A minibinder at the surface of a Verrucomicrobiales nucleic acid-binding protein

The starting design is an 81-residue helical minibinder that lays its third helix across a nucleic acid-binding protein from Verrucomicrobiales, possibly one domain of a longer chain. All structures here are computed, and each outcome reflects a predicted interface, not a measured affinity.

Target: MFILDTNHLRELTDGTVLGEKLRQRILASKTGVVTSIISADESLRGWLALIARAASPERESEAYSRLNETISILGDLVRLPYDLDAAARFQSFRKAGVRIGSKDLKIACIALEYDATVLTRNTRDFAVVPGLKMENWLD

Starting design: GEEDMTDEELEKELEKMSDEALELLLRKLRDKVRKLREGKSATRNKTPQEKRDKKLSRKYIPVIANILAELARQKAARKAQ

This is the structural model for those sequences.
């Protein structure tokens, strides 16, 4: 099972050239592709911030449209939970001195609970997490 | 225990199903996961039954992901025609 990090999810929701290539690769994959509630949270917060800062009715309308598209894409994906087992693993890694951003570490902890491979551009950053499998589908 | 179906074997079974059958199976599996998680205490000390329920609910997740992928593939195929 593959789990999209926030950057992979953003490329899908933004509909970029890389996002379209990623979509085609996901459609061709025999292995299920999911995301996490952590990446869903980050993606939704990004659009809510853009709506709050919109300088014109046109930009505000566009930002709401993109939020709606993001919600639709998230509805079509499994979003893995950040449960107490993932949280316990997070605390253990923090105590062991694993140095990576907190949101990325939460994604890694979820992936380890499900024995999932993280899809990320930040393979160097994620490599510090013991036992984590990762691939890059964007580069 | 029983061995899980491979992703390729699962995909072959899902390809044979209509959109309506896939959506019904998806709803049933989501309900099973919800029920297996319902009423669970937020505790580190799980009973043997709670451990089995967690393991079983996690086994359904890859199947749910593959159903969603097949629905997406069928939708994409209709748009290409």

The binder's K46, K54 and R58 face an acidic target patch formed by D83, D85 and E113. Further along the helix, I61, P62, I64, A65 and L68 rest against the target's M1, Y114, V78, G32 and L77. The binder's N66 and R73 hydrogen-bond to target backbone, and its D7 to the target's T31. Each round edits the reference, the best design so far, beginning with this one.

The first round makes L68K, in helix 3, and is predicted to be neutral. Leucine lies against the target's L77; lysine keeps that contact, reaches V78 and hydrogen-bonds to the D76 backbone. The binder's I64 leaves V78, so gains and losses may cancel. The reference stands.

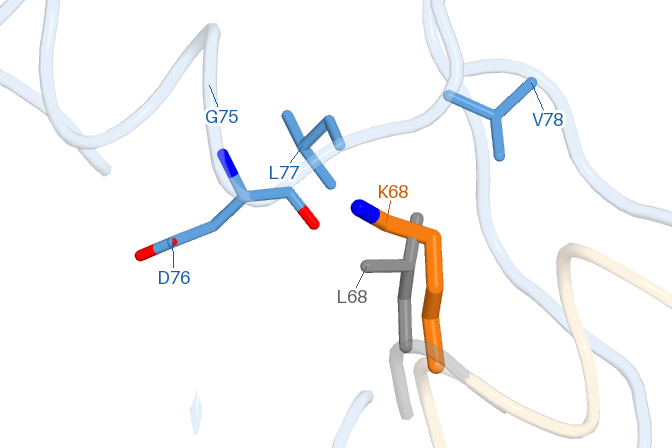
L68K beside target G75, D76, L77 and V78, with the old side chain gray, the new one orange and target residues blue. The close-ups each come from a single predicted structure, whose polar contacts are dashed; the text follows the consensus of the predictions, so the two can differ.

D7Q/E8K/K46L/K54R is predicted to be strongly deleterious, leaving no reliable binding mode. The edits alter the binder's hydrogen-bonding partner for target T31 and both lysines paired with target D85. Leucine cannot form a salt bridge, though the blame cannot be assigned to one edit.

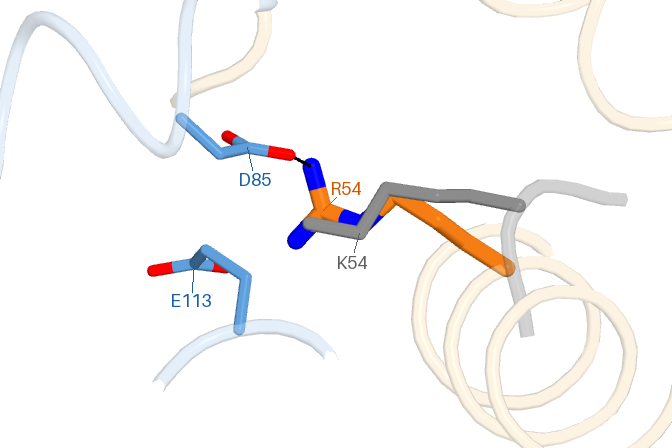
K54R with target D85 and E113.

L24K/R73F is also predicted to bind much more weakly, and its placement is uncertain. The binder's L24, in helix 2, has no consistent target contact, while R73 hydrogen-bonds to the backbone of target L27 and S29. Phenylalanine cannot make those bonds, but either edit could be responsible.

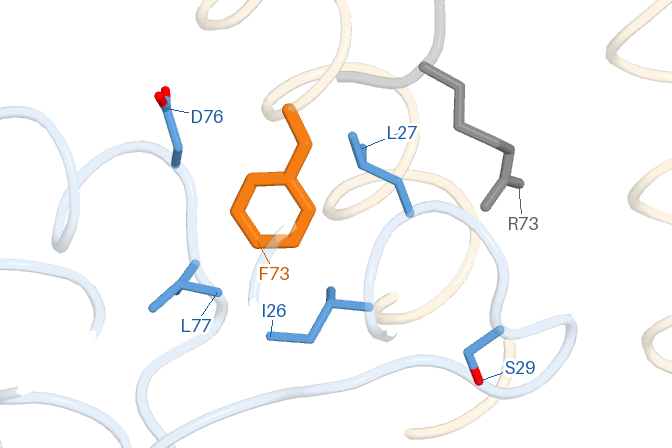
R73F, laid onto the earlier design's pose, near target L27 and S29.

For K54H/A72W, the prediction is neutral. Histidine gives up the salt bridge to target D85, while tryptophan fills out a marginal contact with target L27 and reaches R23. Added nonpolar surface at one end of helix 3 may offset weaker charge pairing at the other. Neither edit is kept.

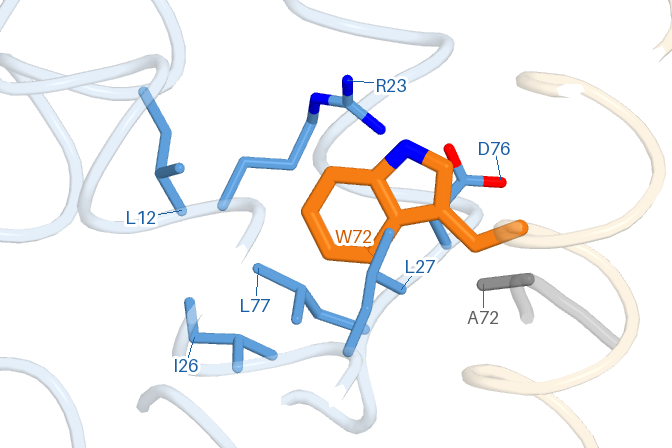
A72W among target L12, R23, I26 and L27.

A42I/A65G is predicted to be markedly deleterious, and no dependable complex emerges. The binder's loop residue A42 only grazes target L84, whereas A65 sits against target G32. Glycine removes that methyl group and tends to destabilize helices, although the bulkier isoleucine may also contribute.

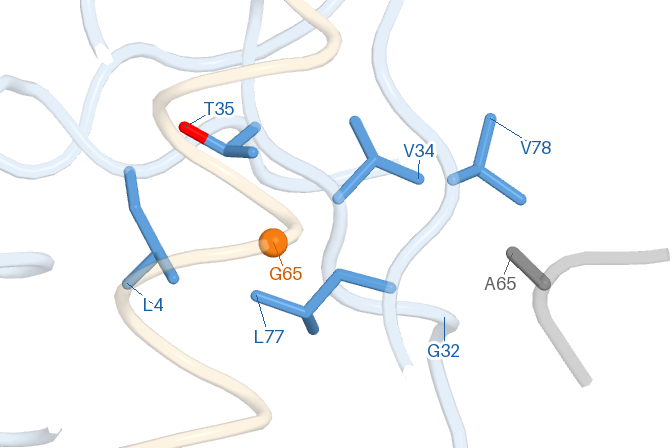
A65G, laid onto the earlier design's pose, near target G32, V34 and V78.

With R44L/P62A, the binder is predicted to bind more tightly. R44, in the loop before helix 3, has no lasting partner, but leucine settles against the target's L84 and A88. Alanine at 62 largely withdraws from target M1. The new hydrophobic contact is a plausible source of the gain, though relieving helix 3 of a proline could also help. This becomes the reference.

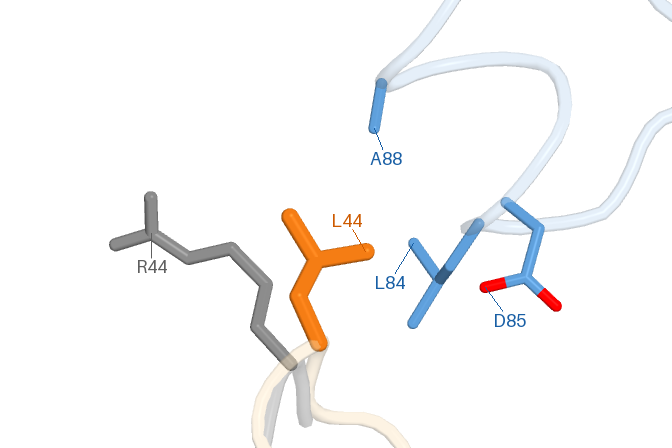
R44L with target L84, D85 and A88.

R73F alone is predicted to be strongly deleterious on this reference, with no convincing placement. The arginine lies against target L27 and hydrogen-bonds to the S29 backbone. This end of the helix may depend on that polar attachment in this design, so arginine stays.

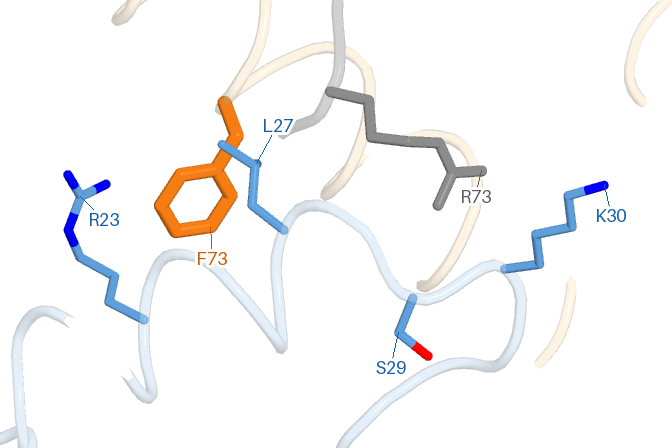
R73F, laid onto the earlier design's pose, near target L27, S29 and K30.

The next round, L44I/K46E/R58A/A62L, is predicted to weaken binding greatly and yields no trustworthy pose. R58A removes salt bridges to the target's D83, D85 and E113, and K46E puts a negative charge by the same patch. Poorer charge complementarity is a likely cause, although the other edits are not separated from it.

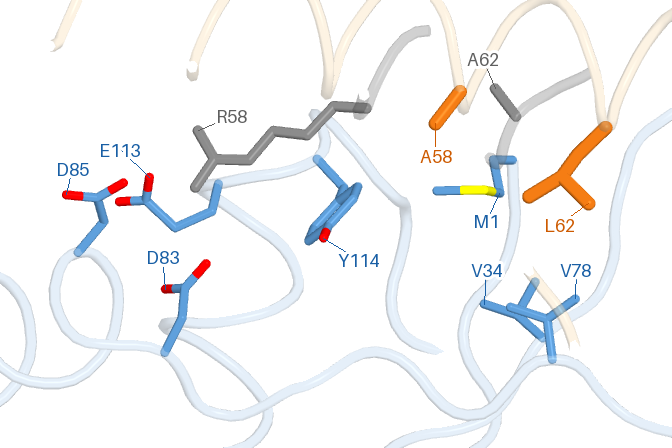
R58A and A62L with target M1, V78, D83, D85, E113 and Y114.

L68K, tried on the current reference, is predicted to be beneficial. Here leucine only brushes the target's D76 and V78. Lysine lays its aliphatic stem against V78 and donates a hydrogen bond to the D76 backbone. Unlike in the first round, it replaces a side chain that is doing little, which may explain the difference. The edit is carried forward.

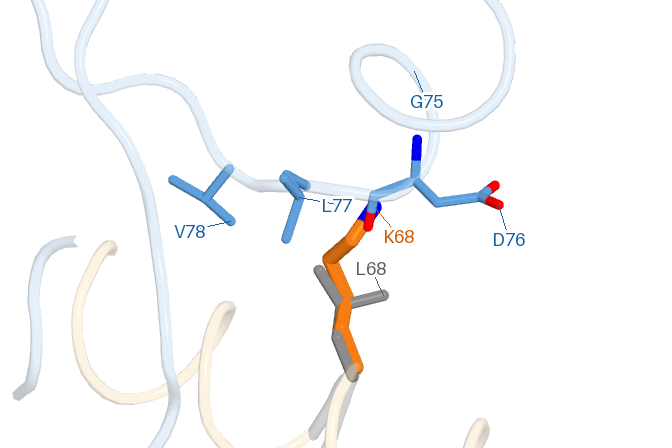
L68K beside target G75, D76, L77 and V78.

R73F on this new reference is predicted to be neutral. The bond to the target's S29 backbone goes, but the ring rests on L27 and K30, and the binder's A69 meets target K30 and T31. Only L68K distinguishes this background from that of the seventh round, suggesting that K68 supplies an alternative attachment. The reference is unchanged.

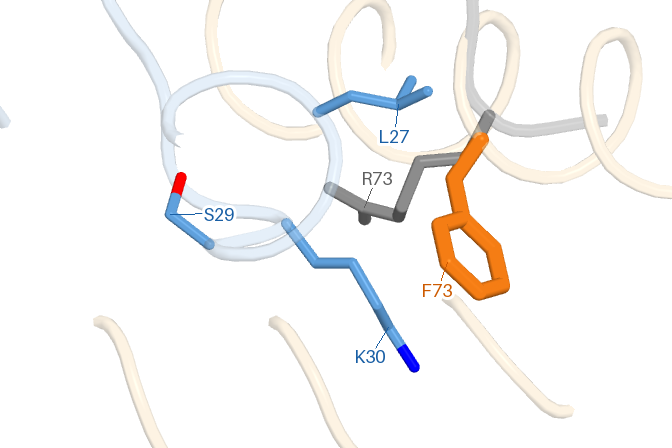
R73F with target L27, S29 and K30.

N66H, in helix 3, is predicted to bind more weakly. Histidine preserves asparagine's hydrogen bond to the target's G32 backbone and adds contact with T31 and G32. The contacts do not explain the decline, and asparagine is retained.

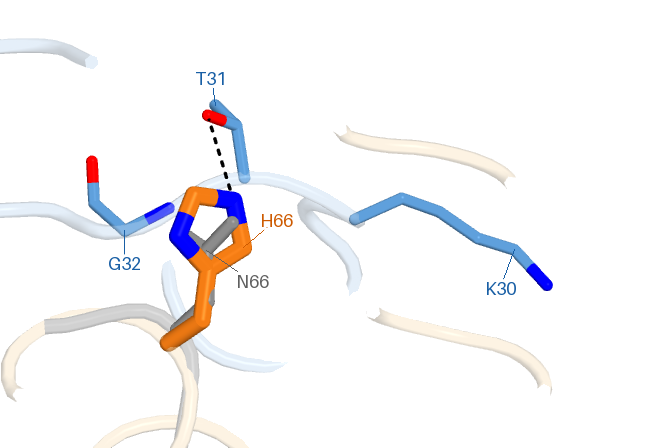
N66H against target K30, T31 and G32.

D7A/A42S/L44R/I61L is predicted to be severely deleterious. Arginine at 44 abandons the target's L84 and A88, and alanine at 7 loses the hydrogen bond to T31. Serine at 42 touches target L84, and leucine at 61 still meets Y114. The result fits a role for L44 without isolating it.

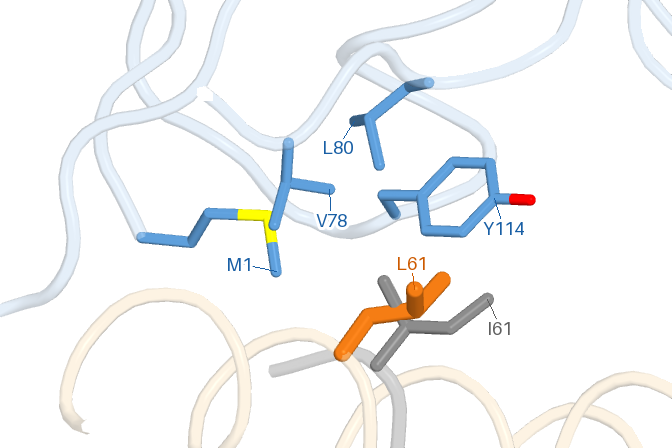
I61L near target M1, V78, L80 and Y114.

Much weaker binding is also predicted for R58K/A62G/A65P/R73Q, which cannot be placed reliably. Lysine keeps the charge at 58 but lacks the broad guanidinium group that engages the target's acidic patch. Glycine and proline may also disrupt the middle of helix 3, and any of these changes could matter.

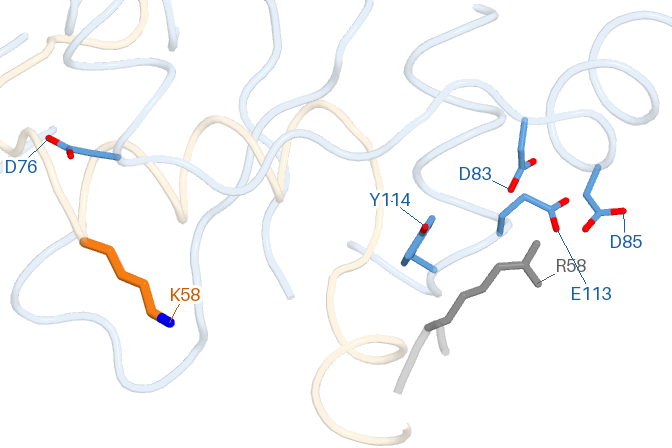
R58K, laid onto the earlier design's pose, near target D83, D85, E113 and Y114.

D7S/R37L/K46F/K68I proves strongly deleterious in prediction, again without a settled pose. The binder's R37 is by now only in passing contact with target P81. More suggestively, phenylalanine cannot pair with target D85, and isoleucine's side chain cannot hydrogen-bond to the D76 backbone. Their separate costs are unknown.

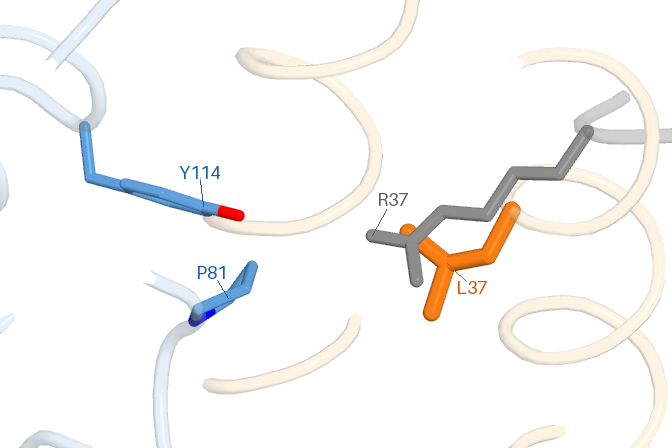
R37L, laid onto the earlier design's pose, near target P81 and Y114.

The single loop edit K46Y is predicted to be neutral. A salt bridge with target D85 becomes a hydrogen bond, with the ring lying against the same residue. A positive charge thus appears dispensable here when another polar contact replaces it. The reference keeps its lysine.

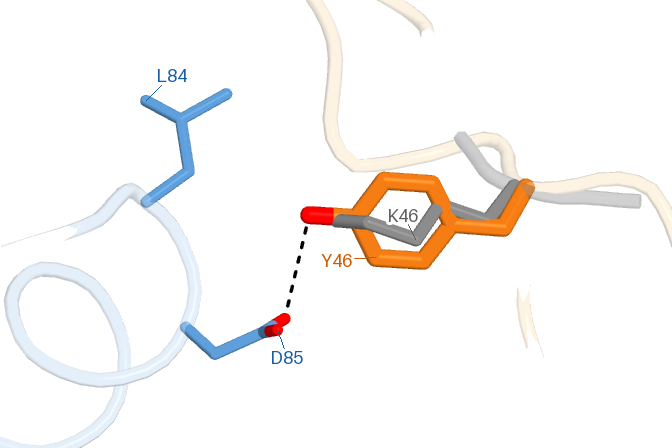
K46Y with target L84 and D85.

E2L/N66R is predicted to be deleterious. Binder position 2 stays clear of the target with either residue. Arginine at 66 shifts the backbone hydrogen bond from target G32 to K30, while the binder's D7 loses its bond to T31 and R73 leaves L27. The long side chain may unsettle its neighbors, and the pair is dropped.

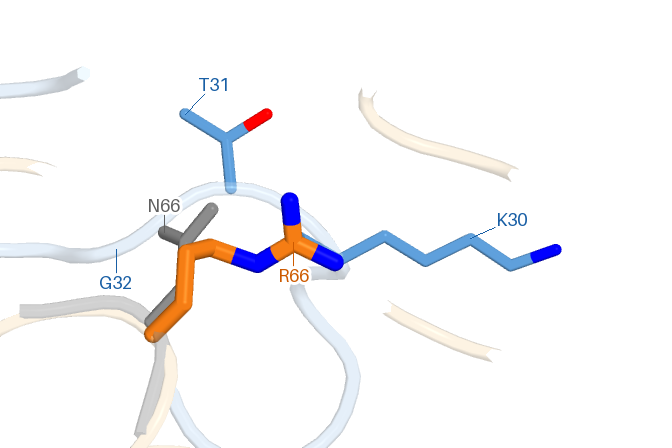
N66R near target K30, T31 and G32.

D7E/I61V makes no appreciable predicted difference and is not adopted. Glutamate loses the hydrogen bond to target T31, while the smaller valine still reaches Y114. Both positions seem to tolerate these conservative changes.

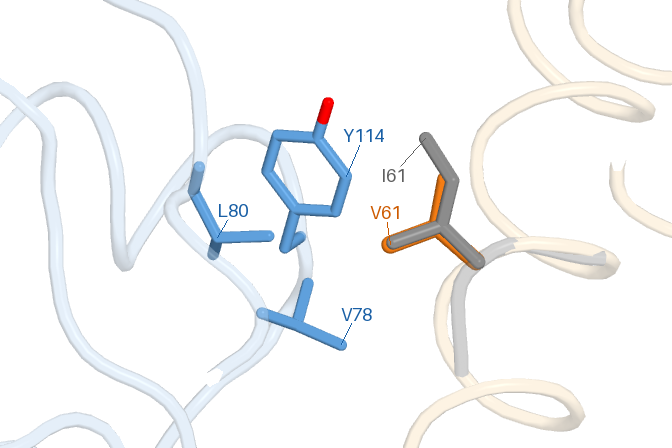
I61V with target V78, L80 and Y114.

D7E/K46Y/N66Q/R73F is predicted to bind more tightly and becomes the reference. E7 hydrogen-bonds to the backbone of target M1, Y46 engages D85, and Q66 gives up the bond to G32. F73 covers target L27 and K30, while the binder's A69 meets K30 and T31 and its E70 forms a salt bridge with K30. Closer association around K30 may underlie the gain, but the credit belongs to the combination.

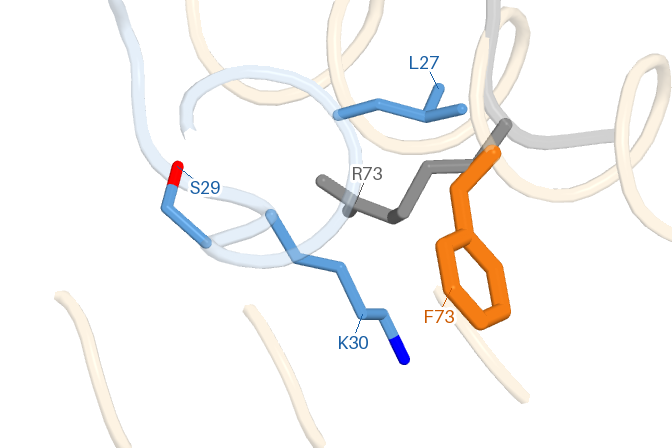
R73F with target L27, S29 and K30.

This last design is the best overall. It carries D7E/R44L/K46Y/P62A/N66Q/L68K/R73F, has a confidently modelled interface and is predicted to bind far more tightly than the start.

Final design: GEEDMTEEELEKELEKMSDEALELLLRKLRDKVRKLREGKSATLNYTPQEKRDKKLSRKYIAVIAQIKAELAFQKAARKAQ

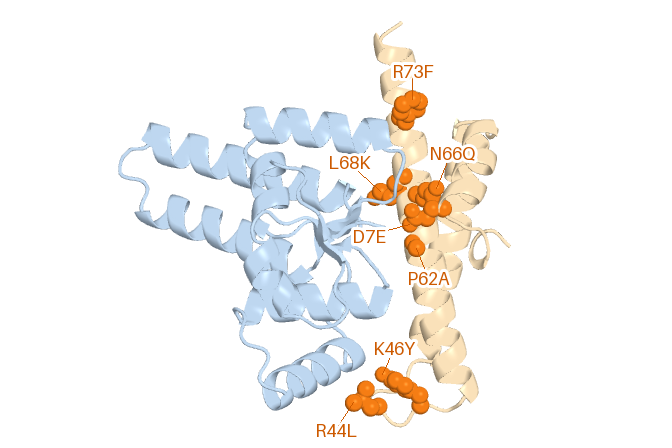
The whole final complex, with the target pale blue, the binder pale orange and side chains that differ from the start as orange spheres.

The predictions favor a binder that answers the target's acidic D83, D85 and E113 with arginine at 58, supported by lysine at 54 and a hydrogen-bond donor, lysine or tyrosine, at 46. Beside these, leucine at 44 suits the target's L84 and A88. Along helix 3, the favored pattern is a branched hydrophobic residue at 61 against target Y114, a small alanine at 65 against G32, and lysine at 68 reaching the D76 backbone. Around the target's L27 and K30, the best model uses phenylalanine at 73, with the binder's E11, E15 and E70 balancing the lysine's charge.

The predictions argue against histidine at 66, and against phenylalanine at 73 without the support of K68. Less certainly, since these edits come in groups, they discourage arginine at 44 or 66, glycine or proline in the middle of helix 3, and the loss of polar partners for the target's acidic patch.